Swapping side chains on a minibinder for a Hahella response regulator

How does a small protein hold on to a surface that combines an exposed strand, greasy helical faces and scattered charges? Backbone groups need hydrogen-bond partners, nonpolar side chains need a close fit, and any charge taken out of water needs compensation. This is the problem posed by our target, a Hahella response regulator containing a CheY-like receiver domain and an HTH DNA-binding domain.

The target sequence used here: MASDRCRGDNIVRSKRVLVVEDNPDDIALIRRVLDRKDIHCQLEFVDNGAKALYQVQQAKYDLIILDIGLPIANGFEVMSAVRKPGANQHTPIVILTDNVSDDRAKQCMAAGASSVVDKSSNNVTDFYGRIYAIFSYWLTVNHCQLAR

The starting binder, 67 residues long: MSDELYLYIVRLKYNKEGGSFGLALPAYSEEEAIENALEDMKPYFEEVGLEPKPEKVITSDKKLPKN

Computed backbone of the complex, before any changes:
Amino acid sequence: MASDRCRGDNIVRSKRVLVVEDNPDDIALIRRVLDRKDIHCQLEFVDNGAKALYQVQQAKYDLIILDIGLPIANGFEVMSAVRKPGANQHTPIVILTDNVSDDRAKQCMAAGASSVVDKSSNNVTDFYGRIYAIFSYWLTVNHCQLAR
Amino acid sequence: MSDELYLYIVRLKYNKEGGSFGLALPAYSEEEAIENALEDMKPYFEEVGLEPKPEKVITSDKKLPKN
């Protein structure tokens, strides 16, 4: 029987996710998606880049979700710091931000982003779907199954 | 000349309002990057009633080691 967790090469434990977001509506929607879809993880929220820089030096995360339009220390500085040698050098970084141009997406990927997701939508179901896809893809068994 | 492994950015469109989901993945061609991105992401979008379609592929200049 396959579990809803990674098979064989993972310890069954809570995944740890850092969310760098200052919009309380987005924070509330993220919490709602995880609750509704029964996604098991420890969410840690910070509302600016300086706090994010501190946190990535203090702990290992399984996923970092980052809005690059942050008010203090921009998201590119956070990505650069994460990609330096250390516990989070290879941690998936998902950029979740508004109005992603091709040029901005290329810049994010060059800085080490694993995914760039555009928040621009008036449809709550679409936002739900994007958040579900982010967490499901980066935290689930899919990558562990491919490695097996 | 052998194929080189590059990092591609595949932008998937999932609604008409311009929302997008970009995924960075290694591939030997744009066609392979698109196929892999759809294979990886389509089930998750379909589970919530969305159908991702490739909108654009951005090739980075970053050559990756093979394997």
């Amino acid at each position: 029987m396959a579990s809803d967790r990674c098979r064989g090469d993972n310890i069954v434990r809570s995944k740890r996710v850092l969310v760098v977001e200052d919009n309380p509506d987005d924070i509330a929607l993220i919490r709602r998606v995880l609750d509704r879809k029964d996604i098991h993880c420890q969410l840690e929220f910070v509302d600016n880049g300086a706090k994010a820089l501190y946190q990535v030096q203090q702990a290992k995360y399984d996923l970092i979700i980052l809005d690059i339009g942050l008010p203090i220390a921009n998201g590119f500085e956070v990505m650069s710091a994460v990609r330096k040698p250390g516990a989070n050098q290879h941690t998936p970084i998902v950029i979740l931000t508004d109005n992603v141009s091709d040029d901005r997406a290329k810049q994010c990927m060059a800085a080490g982003a694993s995914s760039v997701v555009d928040k621009s939508s008036n449809n709550v179901t679409d936002f739900y779907g994007r958040i579900y896809a982010i967490f499901s893809y980066w935290l689930t068994v899919n990558h562990c199954q491919l490695a097996r | 000349m052998s194929d080189e492994l590059y990092l591609y950015i595949v932008r998937l469109k999932y609604n008409k309002e311009g929302g997008s989901f970009g995924l960075a993945l290694p591939a030997y061609s744009e066609e392979e990057a698109i196929e892999n991105a759809l294979e990886d992401m389509k089930p998750y979008f379909e589970e919530v009633g969305l159908e991702p379609k490739p909108e654009k592929v951005i090739t980075s200049d970053k050559k990756l080691p093979k394997n």

Every structure and outcome below comes from computation, and none from measurement. Each variant makes one swap in the binder and is ranked against the best design so far, which at first is the starting design.

1. Does D40->L disrupt the binder's association with the target? Prediction: Yes, association is disrupted. D40, on the binder's first helix, lies against target Y137 and hydrogen-bonds to it. Leucine cannot make that bond, which may explain the setback, though the variant's position on the target is uncertain.

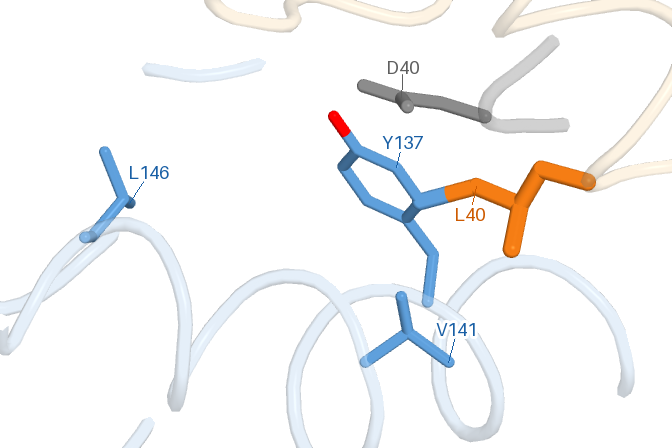
D40->L, with the old side chain in gray, the new one in orange, and target Y137, V141 and L146 in blue. In every panel, a dashed line is a polar contact in that particular model; the text goes by what most predictions agree on, which may be fewer bonds.

2. Is binding preserved, improved, or reduced following V48->E? Prediction: Reduced. On the same helix, V48 rests against target G129 and Y132. No reliable placement emerges with glutamate, but a charge on this largely nonpolar patch would probably lose water without gaining a partner.

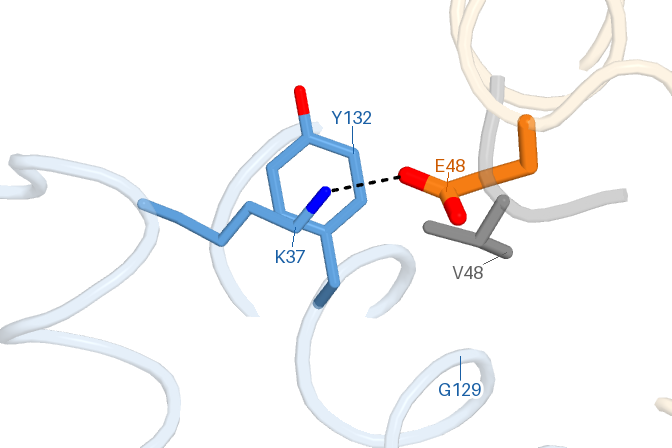
V48->E, shown with target K37, G129 and Y132.

3. Would S20->T help or hurt the interaction with the target? Prediction: Help, and T20 is carried forward. Serine and threonine make the same backbone hydrogen bond from the binder's second strand to target D118, so the contacts do not explain the gain. Threonine's branched side chain generally favors strands and may steady this one.

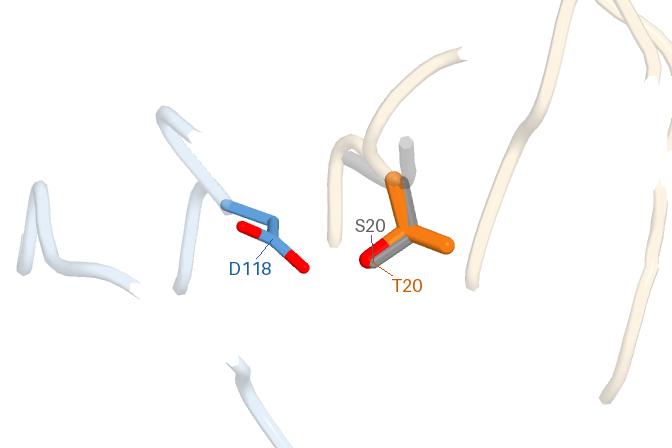
S20->T beside target D118.

4. Does F21->W disrupt association with the target? Prediction: Yes, severely. F21 reaches from the second strand into a pocket lined by target V117, R130, A133 and I134. Tryptophan is also aromatic, but its double ring may be too large for the space. The modelled complex is too uncertain to confirm a clash.

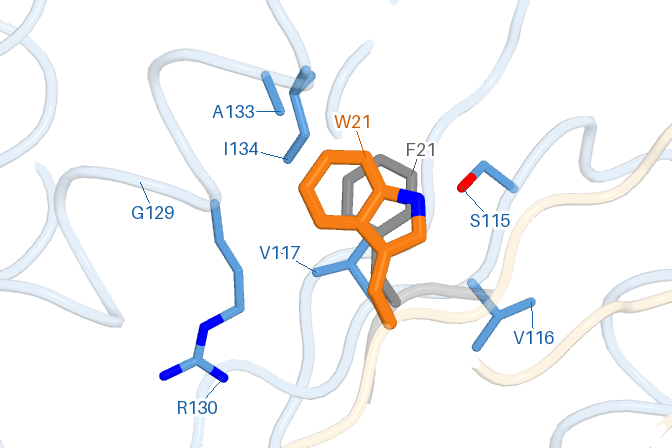
F21->W among target V117, R130, A133 and I134.

5. Is binding preserved, improved, or reduced after Y14->K? Prediction: Reduced. Y14, in a binder loop, leans on target D126 and R130 and hydrogen-bonds to the latter. Lysine would bring a positive charge near that arginine, so repulsion is plausible, although its own contacts cannot be read with confidence.

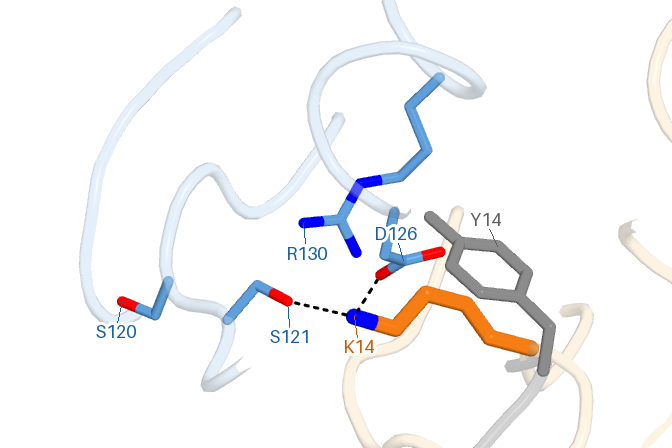
Y14->K near target S120, S121, D126 and R130.

6. Would D61->K help or hurt the interaction? Prediction: Hurt, and badly. The binder's loop residue D61 has no consistent target contact at this stage, and the variant has no dependable placement, so direct contacts offer no explanation. Target K106 is nearby, however, and reversing the charge could turn attraction into repulsion.

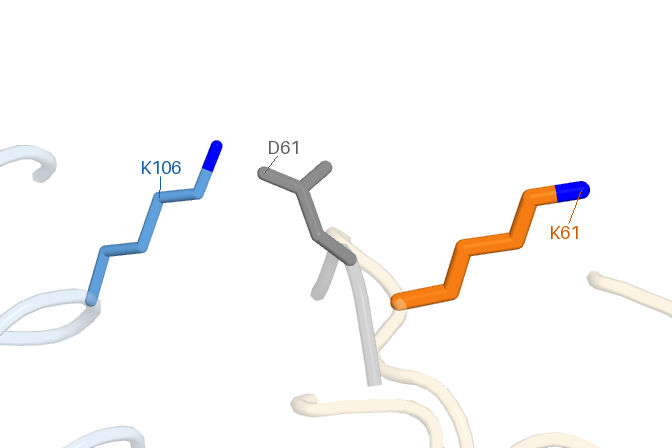
D61->K, laid onto the earlier design's pose, with target K106.

7. Does E17->D disrupt the binder's association? Prediction: No, association is essentially unaffected, and E17 stays. This loop glutamate only grazes target N122, while the shorter aspartate finds no steady partner. Elsewhere, binder I9 gains contact with target A105, and binder Y44 loses its hydrogen bond to target T140. Trimming a peripheral side chain while keeping its charge seems to matter little.

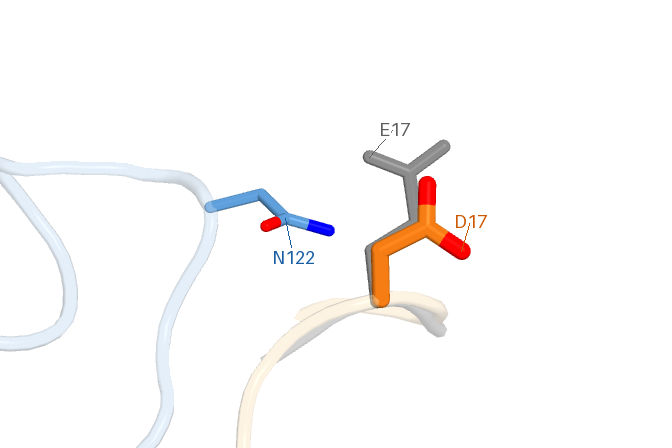
E17->D beside target N122.

8. Is binding preserved, improved, or reduced following A24->L? Prediction: Reduced. A24, on the second strand, fits against target M109 and S114 and pairs with the S114 backbone. Leucine keeps that hydrogen bond and the M109 contact but loses the packing against S114, while binder L23 comes away from target Y137 and W138. The extra bulk appears to spoil its neighbor's fit.

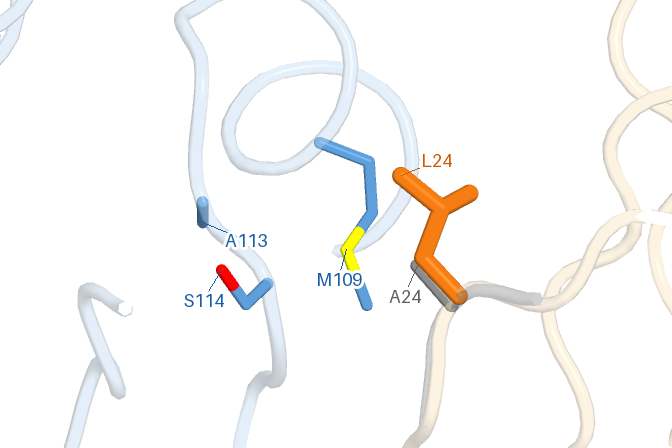
A24->L with target M109, A113 and S114.

9. Would F21->L help or hurt the interaction with the target? Prediction: Hurt. Leucine is hydrophobic, but it probably fills less of the space that phenylalanine's flat ring occupies among target V117, R130, A133 and I134. Where it would settle is unclear. Taken with the tryptophan variant, this suggests that the pocket selects for size and shape.

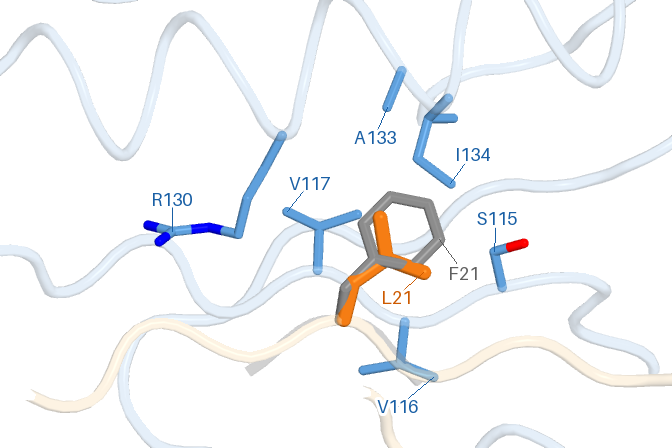
F21->L among target V117, R130, A133 and I134.

10. Does R11->L disrupt association? Prediction: No, association is about the same, and R11 is retained. From the binder's first strand, arginine touches target V100, hydrogen-bonds to its backbone and forms a salt bridge with target D102. Leucine merely brushes target D102 and A105. Perhaps arginine's polar bonds earn little more than the cost of displacing water.

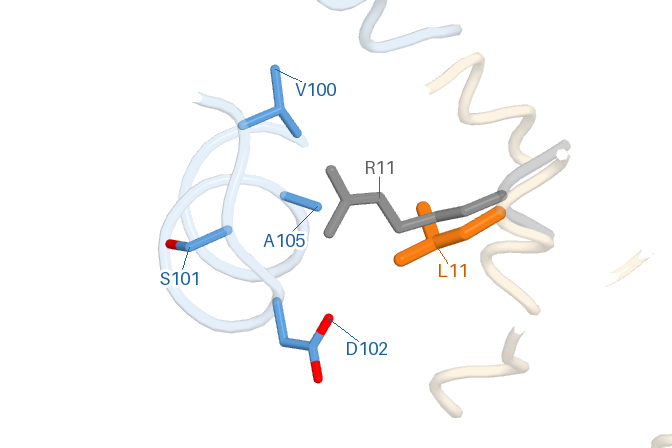
R11->L alongside target V100, S101, D102 and A105.

11. Is binding preserved, improved, or reduced with F21->Q? Prediction: Greatly reduced. The ring that meets target V117, R130, A133 and I134 gives way to a polar amide, and no trustworthy arrangement of the complex results. Glutamine fares worse than leucine did, plausibly because it sacrifices hydrophobic character as well as shape.

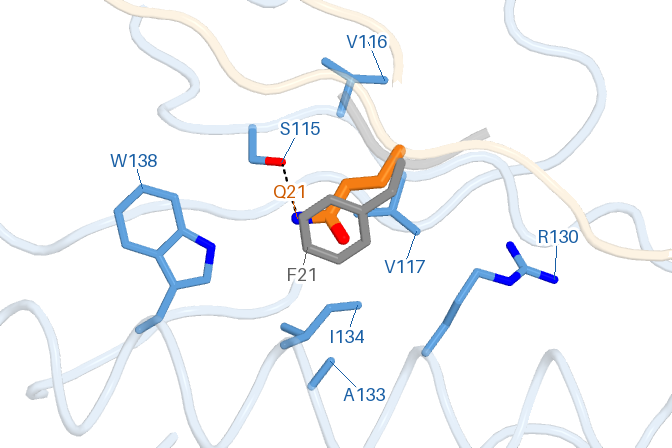
F21->Q with target V117, R130, A133, I134 and W138.

12. Would M41->R help or hurt the interaction? Prediction: Hurt, by a wide margin. M41 extends from the binder's first helix onto target A133 and Y137. Arginine is also long and flexible, but its charged tip is probably costly to bury there. The variant cannot be placed well enough to check.

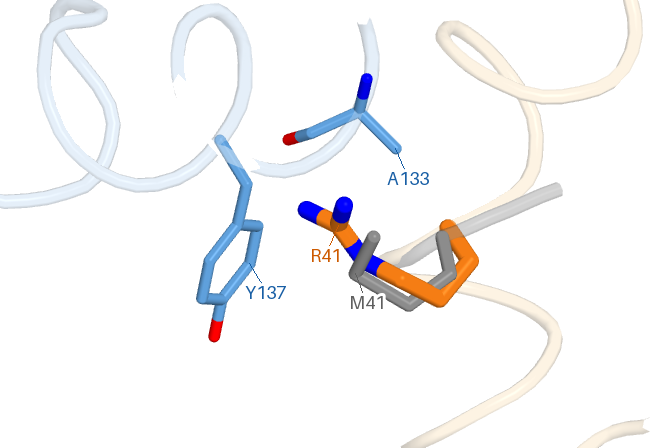
M41->R, overlaid on the earlier design's pose, with target A133 and Y137.

13. Does K56->N disrupt the binder's association with the target? Prediction: Yes, strongly. K56, on the third strand, lies along target D102 and forms a salt bridge with it. Asparagine is shorter and neutral, and its contacts are uncertain. Lost reach, lost charge or both could be responsible.

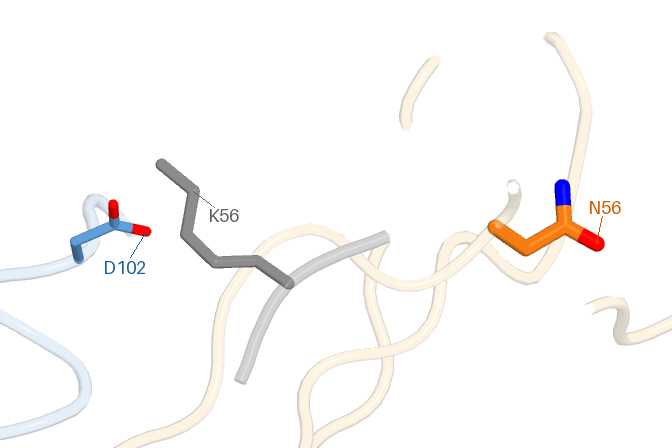
K56->N, set on the earlier design's pose, beside target D102.

14. Is binding preserved, improved, or reduced following G19->E? Prediction: Sharply reduced. G19, in the loop just before the second strand, lightly touches target D118, S120 and R130. The variant's binding geometry is unresolved, but glutamate could crowd this approach, repel target D118 or resist a backbone bend that glycine allows.

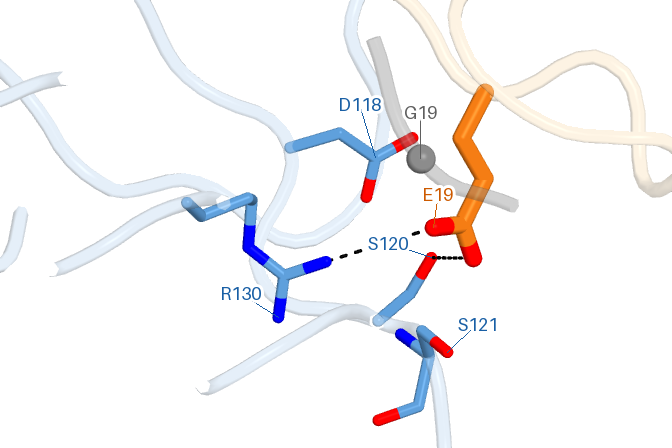
G19->E near target D118, S120, S121 and R130.

15. Would K56->M help or hurt the interaction? Prediction: Hurt, and heavily. Methionine approximates lysine's length but cannot form its salt bridge to target D102, and the binder's placement becomes doubtful. Since a short polar replacement and a long nonpolar one both fall far behind, the positive charge is probably what matters.

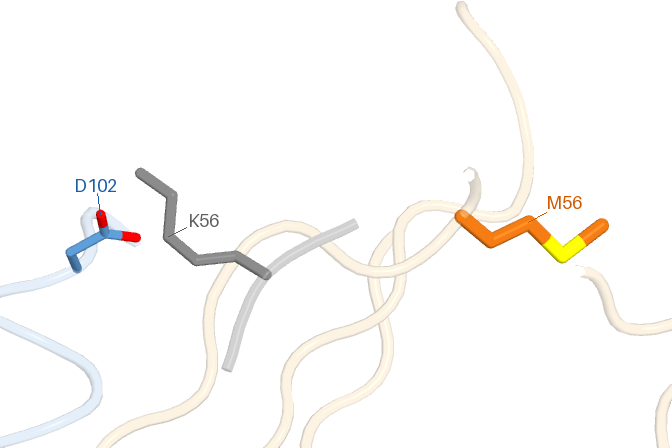
K56->M, superimposed on the earlier design's pose, with target D102.

16. Does N15->D disrupt association with the target? Prediction: Yes, severely. The binder's loop residue N15 makes only glancing contact with target D126. Aspartate has nearly the same shape but would put one negative charge beside another. Repulsion is a reasonable inference, though there is no firm structure of the variant complex to show it.

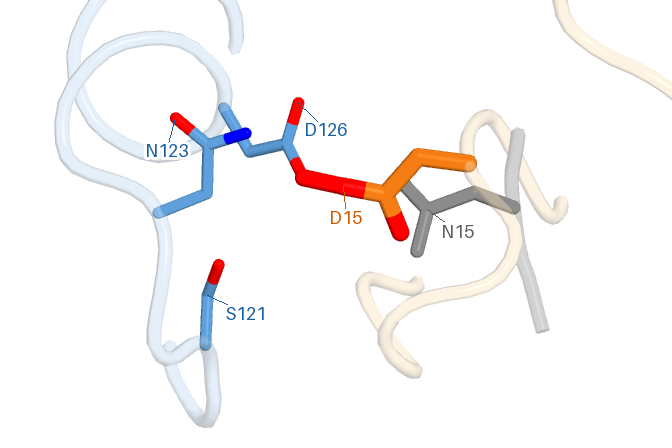
N15->D with target S121, N123 and D126.

17. Is binding preserved, improved, or reduced after I9->L? Prediction: Greatly improved, and L9 joins T20 in the best design so far. On the first strand, isoleucine contacts target M109, whereas leucine also reaches target A105 and V116. Moving the branch one carbon outward seems to suit this hydrophobic patch. Binder D61 also gains a salt bridge to target K106, which fits the earlier cost of reversing its charge.

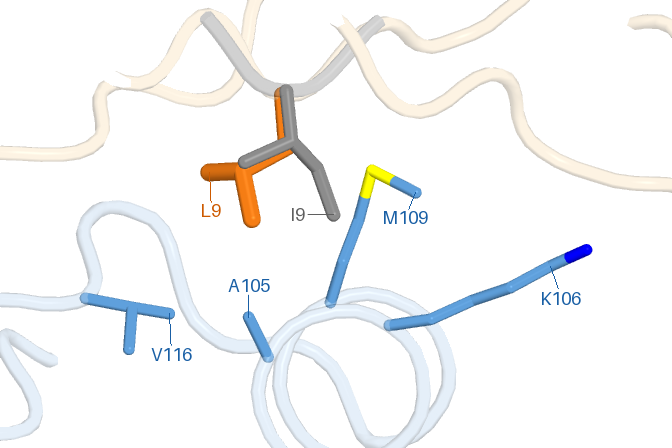
I9->L among target A105, K106, M109 and V116.

18. Would M41->F help or hurt the interaction with the target? Prediction: Hurt, and by a lot. In the best design so far, M41 rests on target Y137. Phenylalanine touches both Y137 and target A133, but binder L23 loses its own contact with Y137. A rigid ring may intrude where flexible methionine shares the space, so an added contact need not mean a better fit.

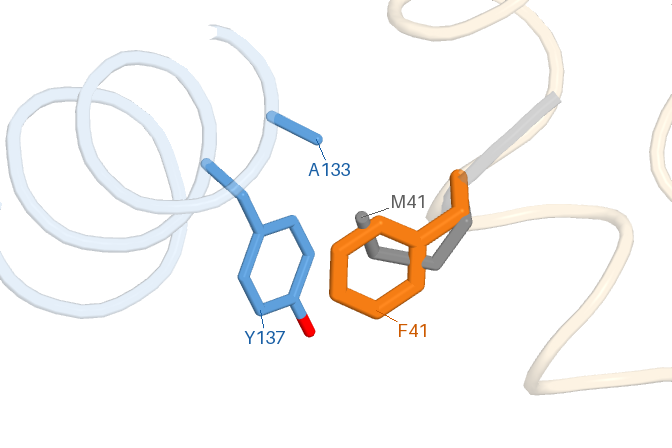
M41->F beside target A133 and Y137.

19. Does Y14->S disrupt the binder's association? Prediction: No, association is promoted, and S14 is kept. In the best design so far, tyrosine lies against target D126 and R130 and hydrogen-bonds to both, while serine just skims D126. However, binder T20 gains further hydrogen bonding to target D118, and binder L50 meets target T125. A small neutral residue may let the surrounding structure settle closer, as the long, charged lysine presumably could not.

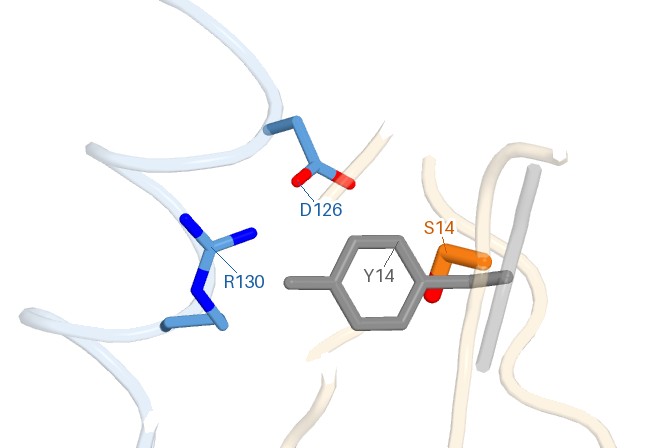
Y14->S with target D126 and R130.

The best design overall carries I9->L + Y14->S + S20->T. Its predicted binding is far better than that of the start, and its interface is modelled with confidence.

Its sequence: MSDELYLYLVRLKSNKEGGTFGLALPAYSEEEAIENALEDMKPYFEEVGLEPKPEKVITSDKKLPKN

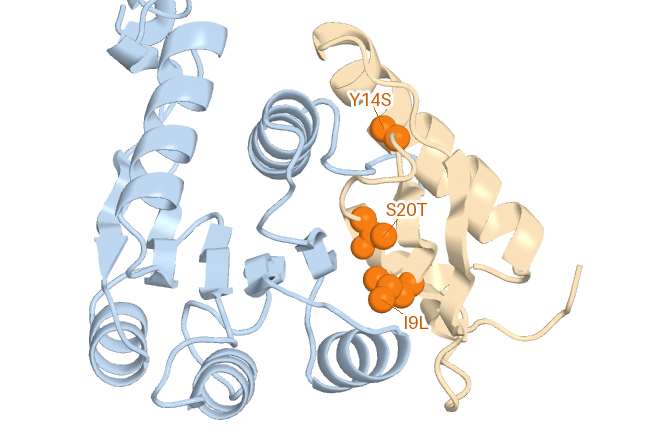
The whole final complex, with the target in pale blue, the binder in pale orange, and the side chains from I9->L + Y14->S + S20->T as orange spheres.

What, then, does this target want from a binder? The predictions favor a strand, here binder positions 20 to 24, that pairs its backbone with target S114, V116 and D118. Along it they prefer threonine to serine at 20, phenylalanine to larger, smaller or polar replacements at 21, and compact alanine to leucine at 24.

Around that strand, they favor closely fitted nonpolar side chains: binder L9 against target A105, M109 and V116, flexible M41 sharing target Y137 with binder L23, and V48 against target Y132. The preferred polar partners are binder D40 for target Y137, a positive K56 near target D102, and a negative D61 near target K106. Binder positions 11 and 17 tolerate the swaps tried.

In the binder loop facing target D126 and R130, the predictions favor small, neutral residues: serine at 14, asparagine at 15 and glycine at 19. They argue against acids at binder positions 15 and 19, charges on the packing positions 41 and 48, and bulk at 24 or 41 that costs binder L23 its contacts.